Side-chain replacements in a nanobody against an ABM domain-containing protein

The target is an ABM domain-containing protein from Actinomycetes.

Target sequence: MEYLLIRQRFTDYDTWRAAFEELAEVRAAAGMRTVLVSVDAERPEEAVVLFECEDARAMRQHFASDALKEAHRKAGVVPGSNQASVLLPR

Starting nanobody, numbered sequentially along the chain: QVQLQESGGGLVQAGGSLRLSCAASGFTLSRYGMGWYRQAPGKEREFVAWILTIGVAFYADSVKGRFTISRDNAKNTVYLQMNSLKPEDTAVYYCARRIPGRPDGYKYWGQGTQVTVSS

The predicted pose of the binder on its target:
């Protein structure tokens, strides 16, 4: 079991959150489970999301797809702010 | 008040086609993510296709290239066009709508329509 940590900045939290929730079915179909949805305490316009998944590298590549780029744009994600880190448990 | 009513299921030979419809009432279709799941006997309900409010569609690997999800906002209806059907596509097909407010993807469900693909 691996983890994917996503950081991305948004222009409006409610817009970002609605788009995030809309992708729940897509994430579940890909075998992802949402562990934590948060914002950075020092940068409350920055979402920090932790996913559990079977193949975090594959999921990171999936997030770079053209379909998800359009979803990010609609979500108000600031261009260039999306960061994805693959985490391996000890 | 939220109602989803599937139709268009039936018996079809392998290689054939069916078009499923999901008539929605009690809400404006275009405001919600919508999609299709299926459940074969003895198996868990599985994802088939999903369409976002922005019109972008996603598919399970097993149906990519054969199935197409679409919607007609004027008729408040979601469709699943199923081509090149295989016996493994035999299942009850359910229309689903997302319930906002949770990241876990709670859904309203229709009652389902049976699709049977004979070899």
């Amino acid at each position: 079991m691996e983890y994917l940590l996503i950081r991305q900045r948004f222009t409006d939290y409610d817009t970002w959150r609605a788009a995030f929730e809309e992708l729940a079915e897509v994430r579940a179909a890909a075998g992802m489970r949402t562990v934590l949805v948060s914002v950075d305490a020092e940068r409350p316009e920055e979402a920090v999301v932790l996913f559990e998944c079977e193949d975090a590298r594959a999921m990171r590549q999936h997030f770079a797809s053209d379909a998800l780029k359009e979803a990010h744009r609609k979500a108000g994600v600031v261009p260039g702010s999306n960061q994805a880190s693959v985490l391996l448990p000890r | 008040q939220v109602q989803l009513q599937e139709s268009g299921g039936g018996l079809v030979q392998a290689g054939g086609s069916l078009r499923l419809s999901c008539a929605a009432s009690g809400f404006t279709l275009s405001r919600y993510g919508m999609g299709w799941y299926r459940q074969a006997p003895g198996k868990e309900r599985e994802f088939v296709a999903w369409i976002l409010t922005i019109g972008v569609a996603f598919y399970a690997d097993s149906v990519k290239g054969r199935f197409t999800i679409s919607r007609d906002n004027a008729k408040n209806t979601v469709y699943l066009q199923m081509n090149s059907l295989k016996p493994e596509d035999t299942a009850v097909y359910y229309c689903a709508r997302r319930i906002p407010g949770r990241p876990d993807g709670y859904k309203y469900w229709g009652q389902g329509t049976q699709v049977t693909v004979s070899s």

Every structure and every effect on binding described here comes from calculation rather than measurement.

1. The paired replacement p.Phe58Tyr + p.Pro100Asn leaves predicted binding about the same, and the starting design remains the incumbent. In the nanobody's CDR2, Phe58 rests against target Val26, Ala67 and Leu68, whereas tyrosine keeps only Val26. In CDR3, Asn100 gives up proline's glancing contact with target Glu21. Nanobody Arg98 leaves target Glu22 and gains a salt bridge to Glu25, which may offset these losses.

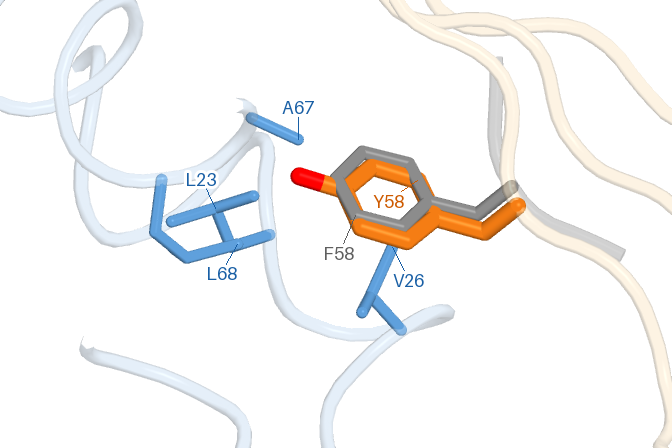
The p.Phe58Tyr site, with the old side chain gray, the new one orange, and target Leu23, Val26, Ala67 and Leu68 blue. Each close-up shows one of several predicted models, with close polar atoms joined by dashes; some don't hold up in repeat predictions, and the text doesn't count them.

2. With p.Ile54Phe, predicted affinity rises, and this variant becomes the incumbent. Isoleucine at this CDR2 position reaches only target Lys74. Phenylalanine keeps that contact, adds Ala19 and Ala71, and forms a backbone hydrogen bond to Lys74. The broad ring probably covers nonpolar surface that the two small alanines leave accessible.

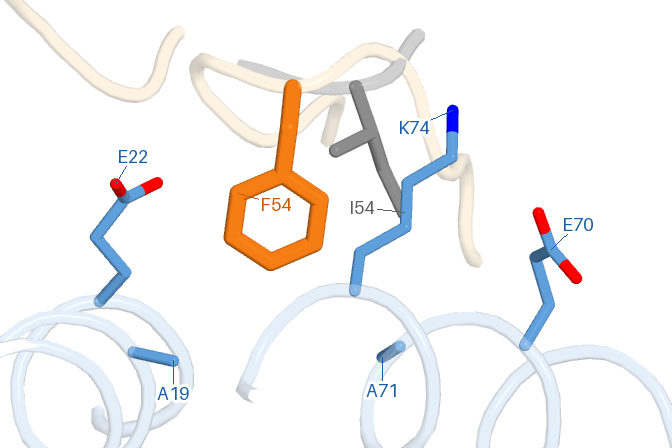
The p.Ile54Phe site with target Ala19, Glu22, Glu70, Ala71 and Lys74.

3. Predicted binding is weaker after p.Phe58Leu, which is set aside. The incumbent's ring spans target Leu23, Val26, Ala67 and Leu68, but leucine meets only Val26. Nanobody Phe54 and Val56 also lose contacts, although CDR3 gains some. Since tyrosine likewise kept only Val26 without penalty, an aromatic ring here may matter partly by supporting its CDR2 neighbors.

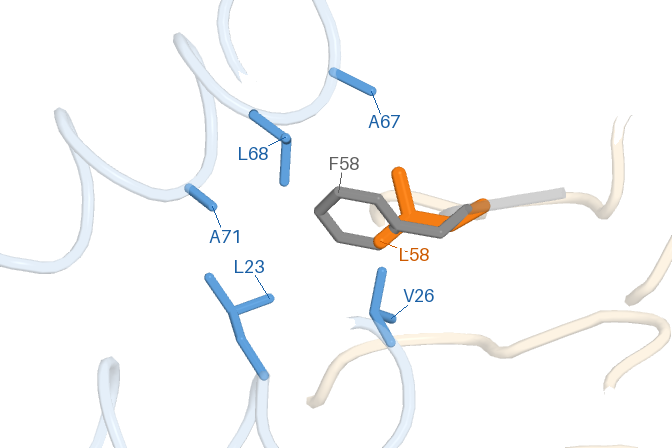
The p.Phe58Leu site with target Leu23, Val26, Ala67, Leu68 and Ala71.

4. The calculation strongly disfavors p.Phe54Asp, so phenylalanine stays. No reliable binding arrangement emerges, and the cause must be inferred from the incumbent. Aspartate removes the ring lying against target Ala19, Ala71 and Lys74, and would bring a negative charge close to target Glu22.

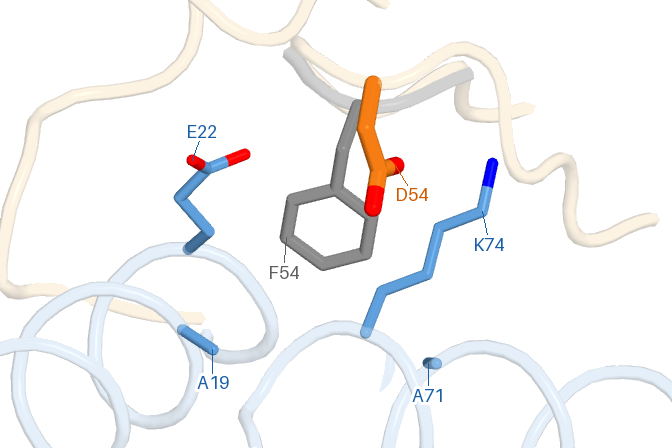
The p.Phe54Asp replacement overlaid on the incumbent's pose, with target Ala19, Glu22, Ala71 and Lys74.

5. Predicted affinity falls sharply with p.Asp104Tyr, and the incumbent stands. Asp104 in CDR3 only grazes target Ala24 and Ala28, yet the variant cannot be placed on the target with confidence. Such marginal contacts do not explain so large a loss.

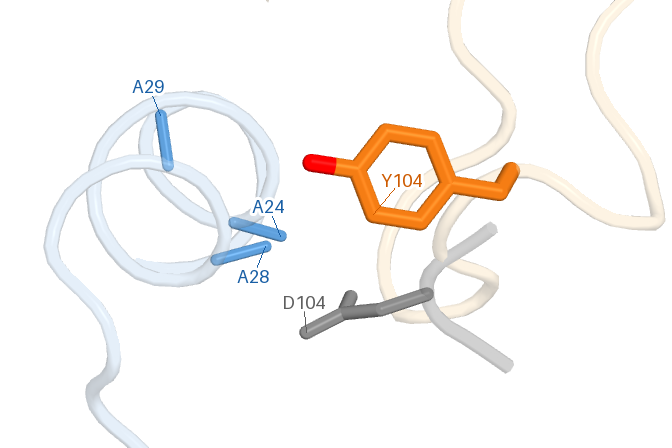
The p.Asp104Tyr replacement overlaid on the incumbent's pose, with target Ala24, Ala28 and Ala29.

6. Together, p.Trp50Val + p.Phe54Leu are expected to reduce affinity greatly, and neither is kept. In the incumbent's CDR2, Trp50 covers target Glu25 and Val26, while Phe54 links Ala19 with Ala71 and Lys74. The variant yields no dependable complex. Smaller aliphatic side chains may leave both patches poorly filled, but this step cannot divide the blame.

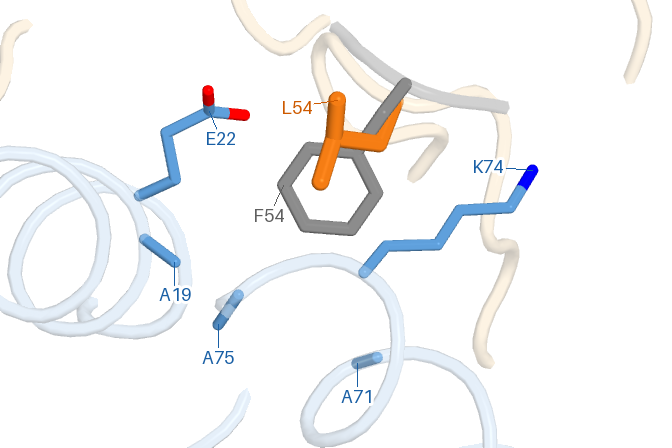
The p.Phe54Leu replacement overlaid on the incumbent's pose, with target Ala19, Glu22, Ala71, Lys74 and Ala75.

7. The modelled interface deteriorates severely with p.Gly33Ile, which is dropped. Gly33 in CDR1 makes no persistent target contact, and the variant's position is uncertain, so contacts give no direct explanation. A branched side chain may crowd nearby binding residues where glycine leaves room.

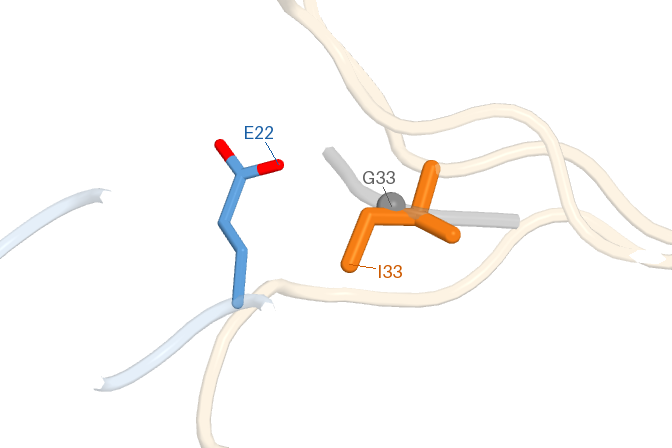
The p.Gly33Ile site with target Glu22.

8. The replacement p.Ala57Trp makes predicted binding much weaker, and alanine is retained. Ala57 only brushes target Ala67, but it lies between nanobody Val56 and Phe58, which both engage the target. A bulky indole could disturb this stretch of CDR2, although there is no trustworthy model of the complex to confirm it.

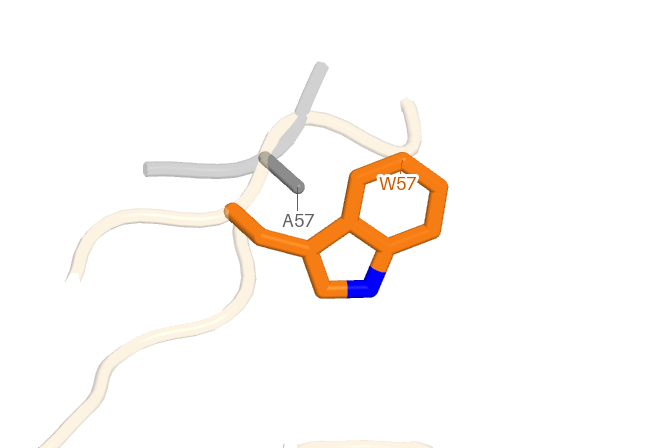
The p.Ala57Trp site, with no target residue near enough to draw.

9. With p.Phe58Val, predicted affinity falls steeply, leaving the incumbent in place. The calculation finds no convincing bound orientation. Valine is probably too short to replace a ring that reaches from target Leu23 and Val26 to Ala67 and Leu68, consistent with the milder penalty for the longer leucine.

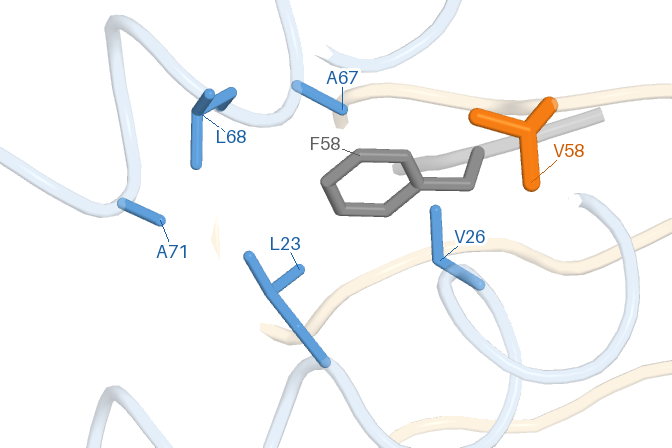
The p.Phe58Val site with target Leu23, Val26, Ala67, Leu68 and Ala71.

10. The combination p.Phe54Val + p.Phe58Met is heavily disfavored by the calculation and is discarded. It removes both the ring against target Ala19, Ala71 and Lys74 and the ring against Leu23, Val26, Ala67 and Leu68. No new contacts can be assigned reliably. Hydrophobic character alone appears insufficient, though the two effects cannot be separated.

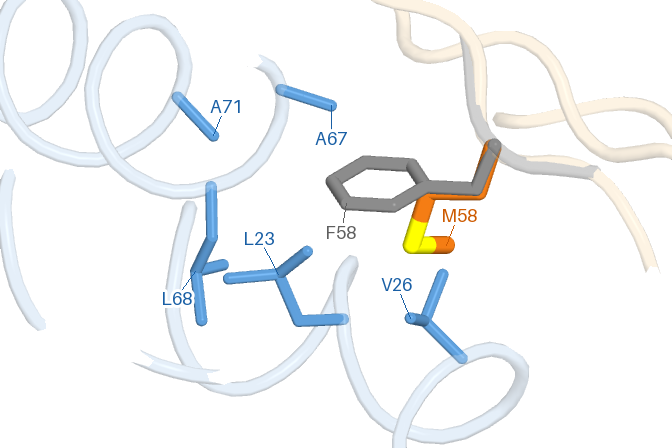
The p.Phe58Met replacement overlaid on the incumbent's pose, with target Leu23, Val26, Ala67, Leu68 and Ala71.

11. Predicted binding is far weaker with p.Val56Arg, so valine remains. Val56 nestles against target Ala67, Glu70, Ala71 and Lys74 along a helix. Arginine might in principle pair with Glu70, but the variant has no well-defined placement. Its long, charged side chain probably fits poorly in this close-packed spot beside Lys74.

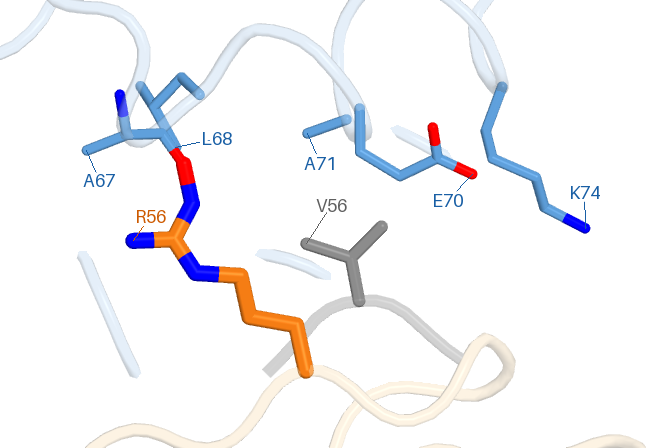
The p.Val56Arg site with target Ala67, Leu68, Glu70, Ala71 and Lys74.

12. Under p.Val56Asn + p.Phe58Met, the modelled interface deteriorates greatly, and the pair is rejected. Asparagine would put a polar amide against target Ala67 and Ala71, while methionine would substitute a flexible chain for the ring over Val26 and Leu68. Either or both could account for the lack of a credible complex.

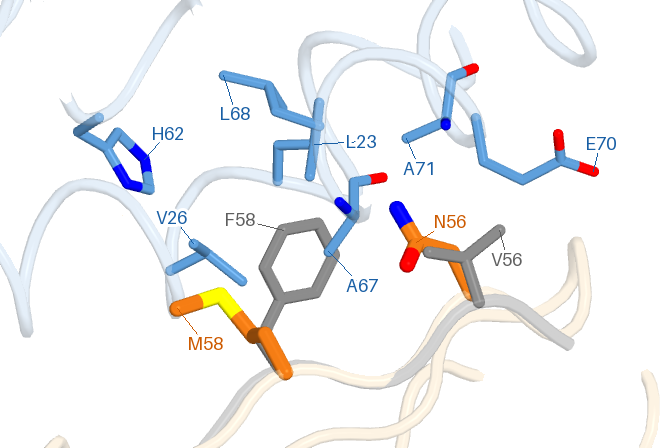
The p.Val56Asn + p.Phe58Met pair overlaid on the incumbent's pose, with target Leu23, Val26, His62, Ala67, Leu68, Glu70 and Ala71.

13. The pair p.Thr53Ser + p.Pro103Gly is expected to enhance affinity greatly, and both pass into the new incumbent. In CDR2, serine preserves threonine's backbone and side-chain hydrogen bonds to target Glu22 while shedding its packing against that residue. Position 103 in CDR3 has no lasting target contact before or after. Elsewhere, nanobody Trp50 gains a hydrogen bond to the Glu22 backbone and Arg98 a salt bridge to target Glu21, while Phe54 loses its hydrogen bond to target Lys74. Removing a methyl group or freeing the loop may let the nanobody settle more closely, but neither replacement can be credited alone.

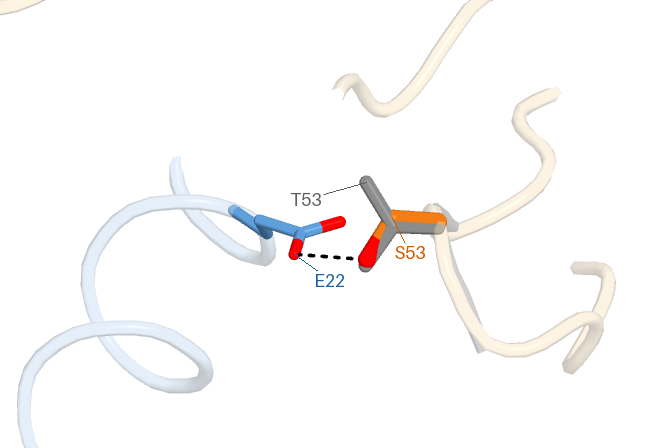
The p.Thr53Ser site with target Glu22.

14. Predicted affinity is essentially unchanged by p.Asp104Phe, which is not carried forward. Aspartate lightly touches target Ala24, whereas phenylalanine leans on Ala28 without evident benefit. Ring size alone therefore cannot explain the result with tyrosine in step 5. The difference may lie in tyrosine's hydroxyl or in the changed background, which now has glycine at the adjacent position.

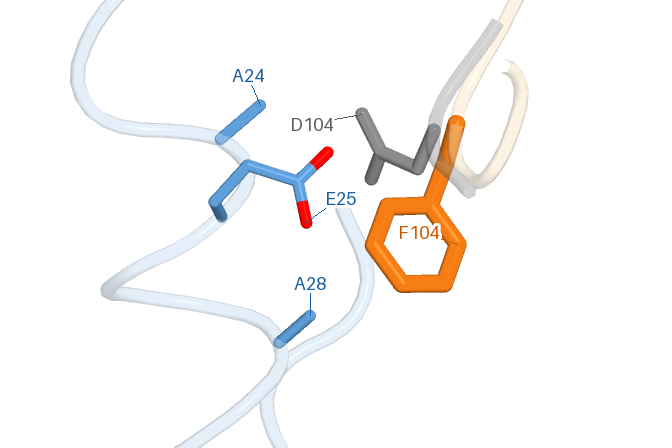
The p.Asp104Phe site with target Ala24, Glu25 and Ala28.

15. The calculation is about neutral toward p.Arg98Lys, and the incumbent keeps arginine. Lysine at this CDR3 position maintains contact with target Ala24 but loses the salt bridge to Glu21. Meanwhile, nanobody Phe54 regains its backbone hydrogen bond to target Lys74, which may compensate.

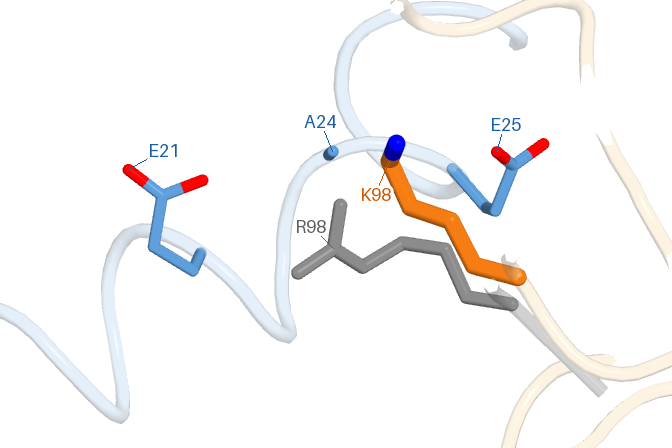
The p.Arg98Lys site with target Glu21, Ala24 and Glu25.

16. With p.Trp50Lys + p.Val56Trp, predicted binding is much weaker, and the incumbent is unchanged. Lysine could complement the target's glutamates, but it removes the indole that covers Glu25 and Val26 and hydrogen-bonds to the Glu22 backbone. Tryptophan at 56 may overfill the space beside target Ala67, Glu70 and Ala71. The bound geometry is unresolved, as is each replacement's share of the loss.

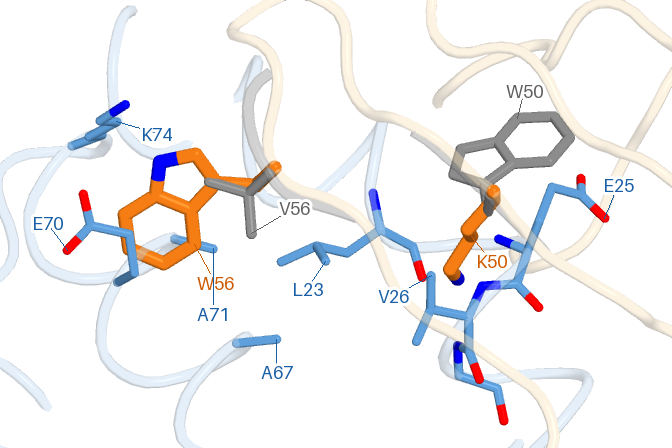
The p.Trp50Lys + p.Val56Trp pair overlaid on the incumbent's pose, with target Leu23, Glu25, Val26, Arg27, Ala67, Glu70, Ala71 and Lys74.

17. The modelled interface improves with p.Leu52Met, which is adopted. Leucine in this CDR2 position contacts target Glu22 and Leu23. Methionine keeps Leu23 and exchanges Glu22 for Ala19. Its longer, unbranched chain plausibly reaches a more suitable nonpolar partner, one that nanobody Phe54 also touches.

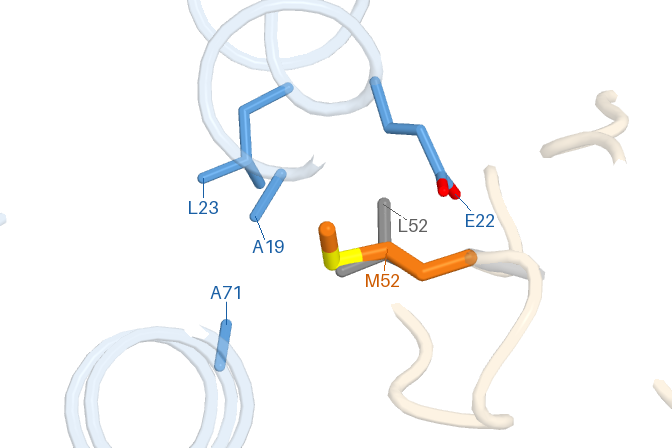
The p.Leu52Met site with target Ala19, Glu22, Leu23 and Ala71.

The best design of the series carries p.Leu52Met + p.Thr53Ser + p.Ile54Phe + p.Pro103Gly. Its predicted binding is far stronger than that of the starting nanobody, and its interface is modelled with confidence.

Final sequence: QVQLQESGGGLVQAGGSLRLSCAASGFTLSRYGMGWYRQAPGKEREFVAWIMSFGVAFYADSVKGRFTISRDNAKNTVYLQMNSLKPEDTAVYYCARRIPGRGDGYKYWGQGTQVTVSS

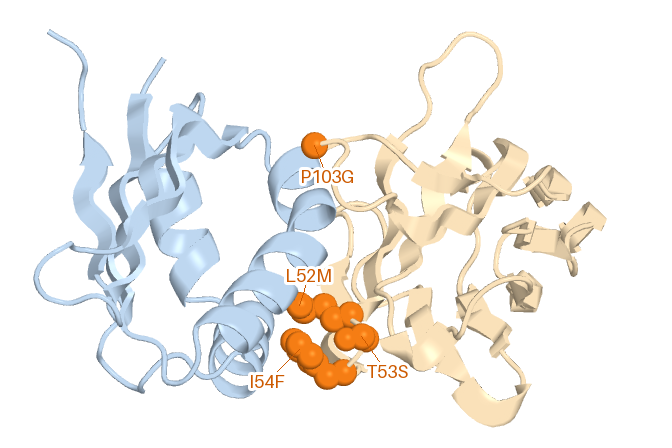
The whole final complex, with the target pale blue, the nanobody pale orange, and side chains that differ from the start as orange spheres.

Against this target, the predictions favor a largely hydrophobic CDR2 laid across two helical stretches, Ala19 to Ala29 and Ala67 to Lys74. On the nanobody, that means aromatic rings at 54 and 58, flexible methionine at 52, compact valine at 56 and tryptophan at 50, although Trp50 is varied only in pairs. Ser53, hydrogen-bonded to target Glu22, is favored jointly with Gly103.

Around this core, the model matches target Glu21 with nanobody Arg98, where lysine does about as well, and target Glu25 with nanobody Lys107 and Tyr37. Framework Phe47 covers target Ala29. The predictions disfavor trading the CDR2 rings for smaller aliphatic groups, placing aspartate at 54 or arginine at 56, and adding bulk at 33 or 57. An aromatic residue at 104 brings no expected gain and can be very costly.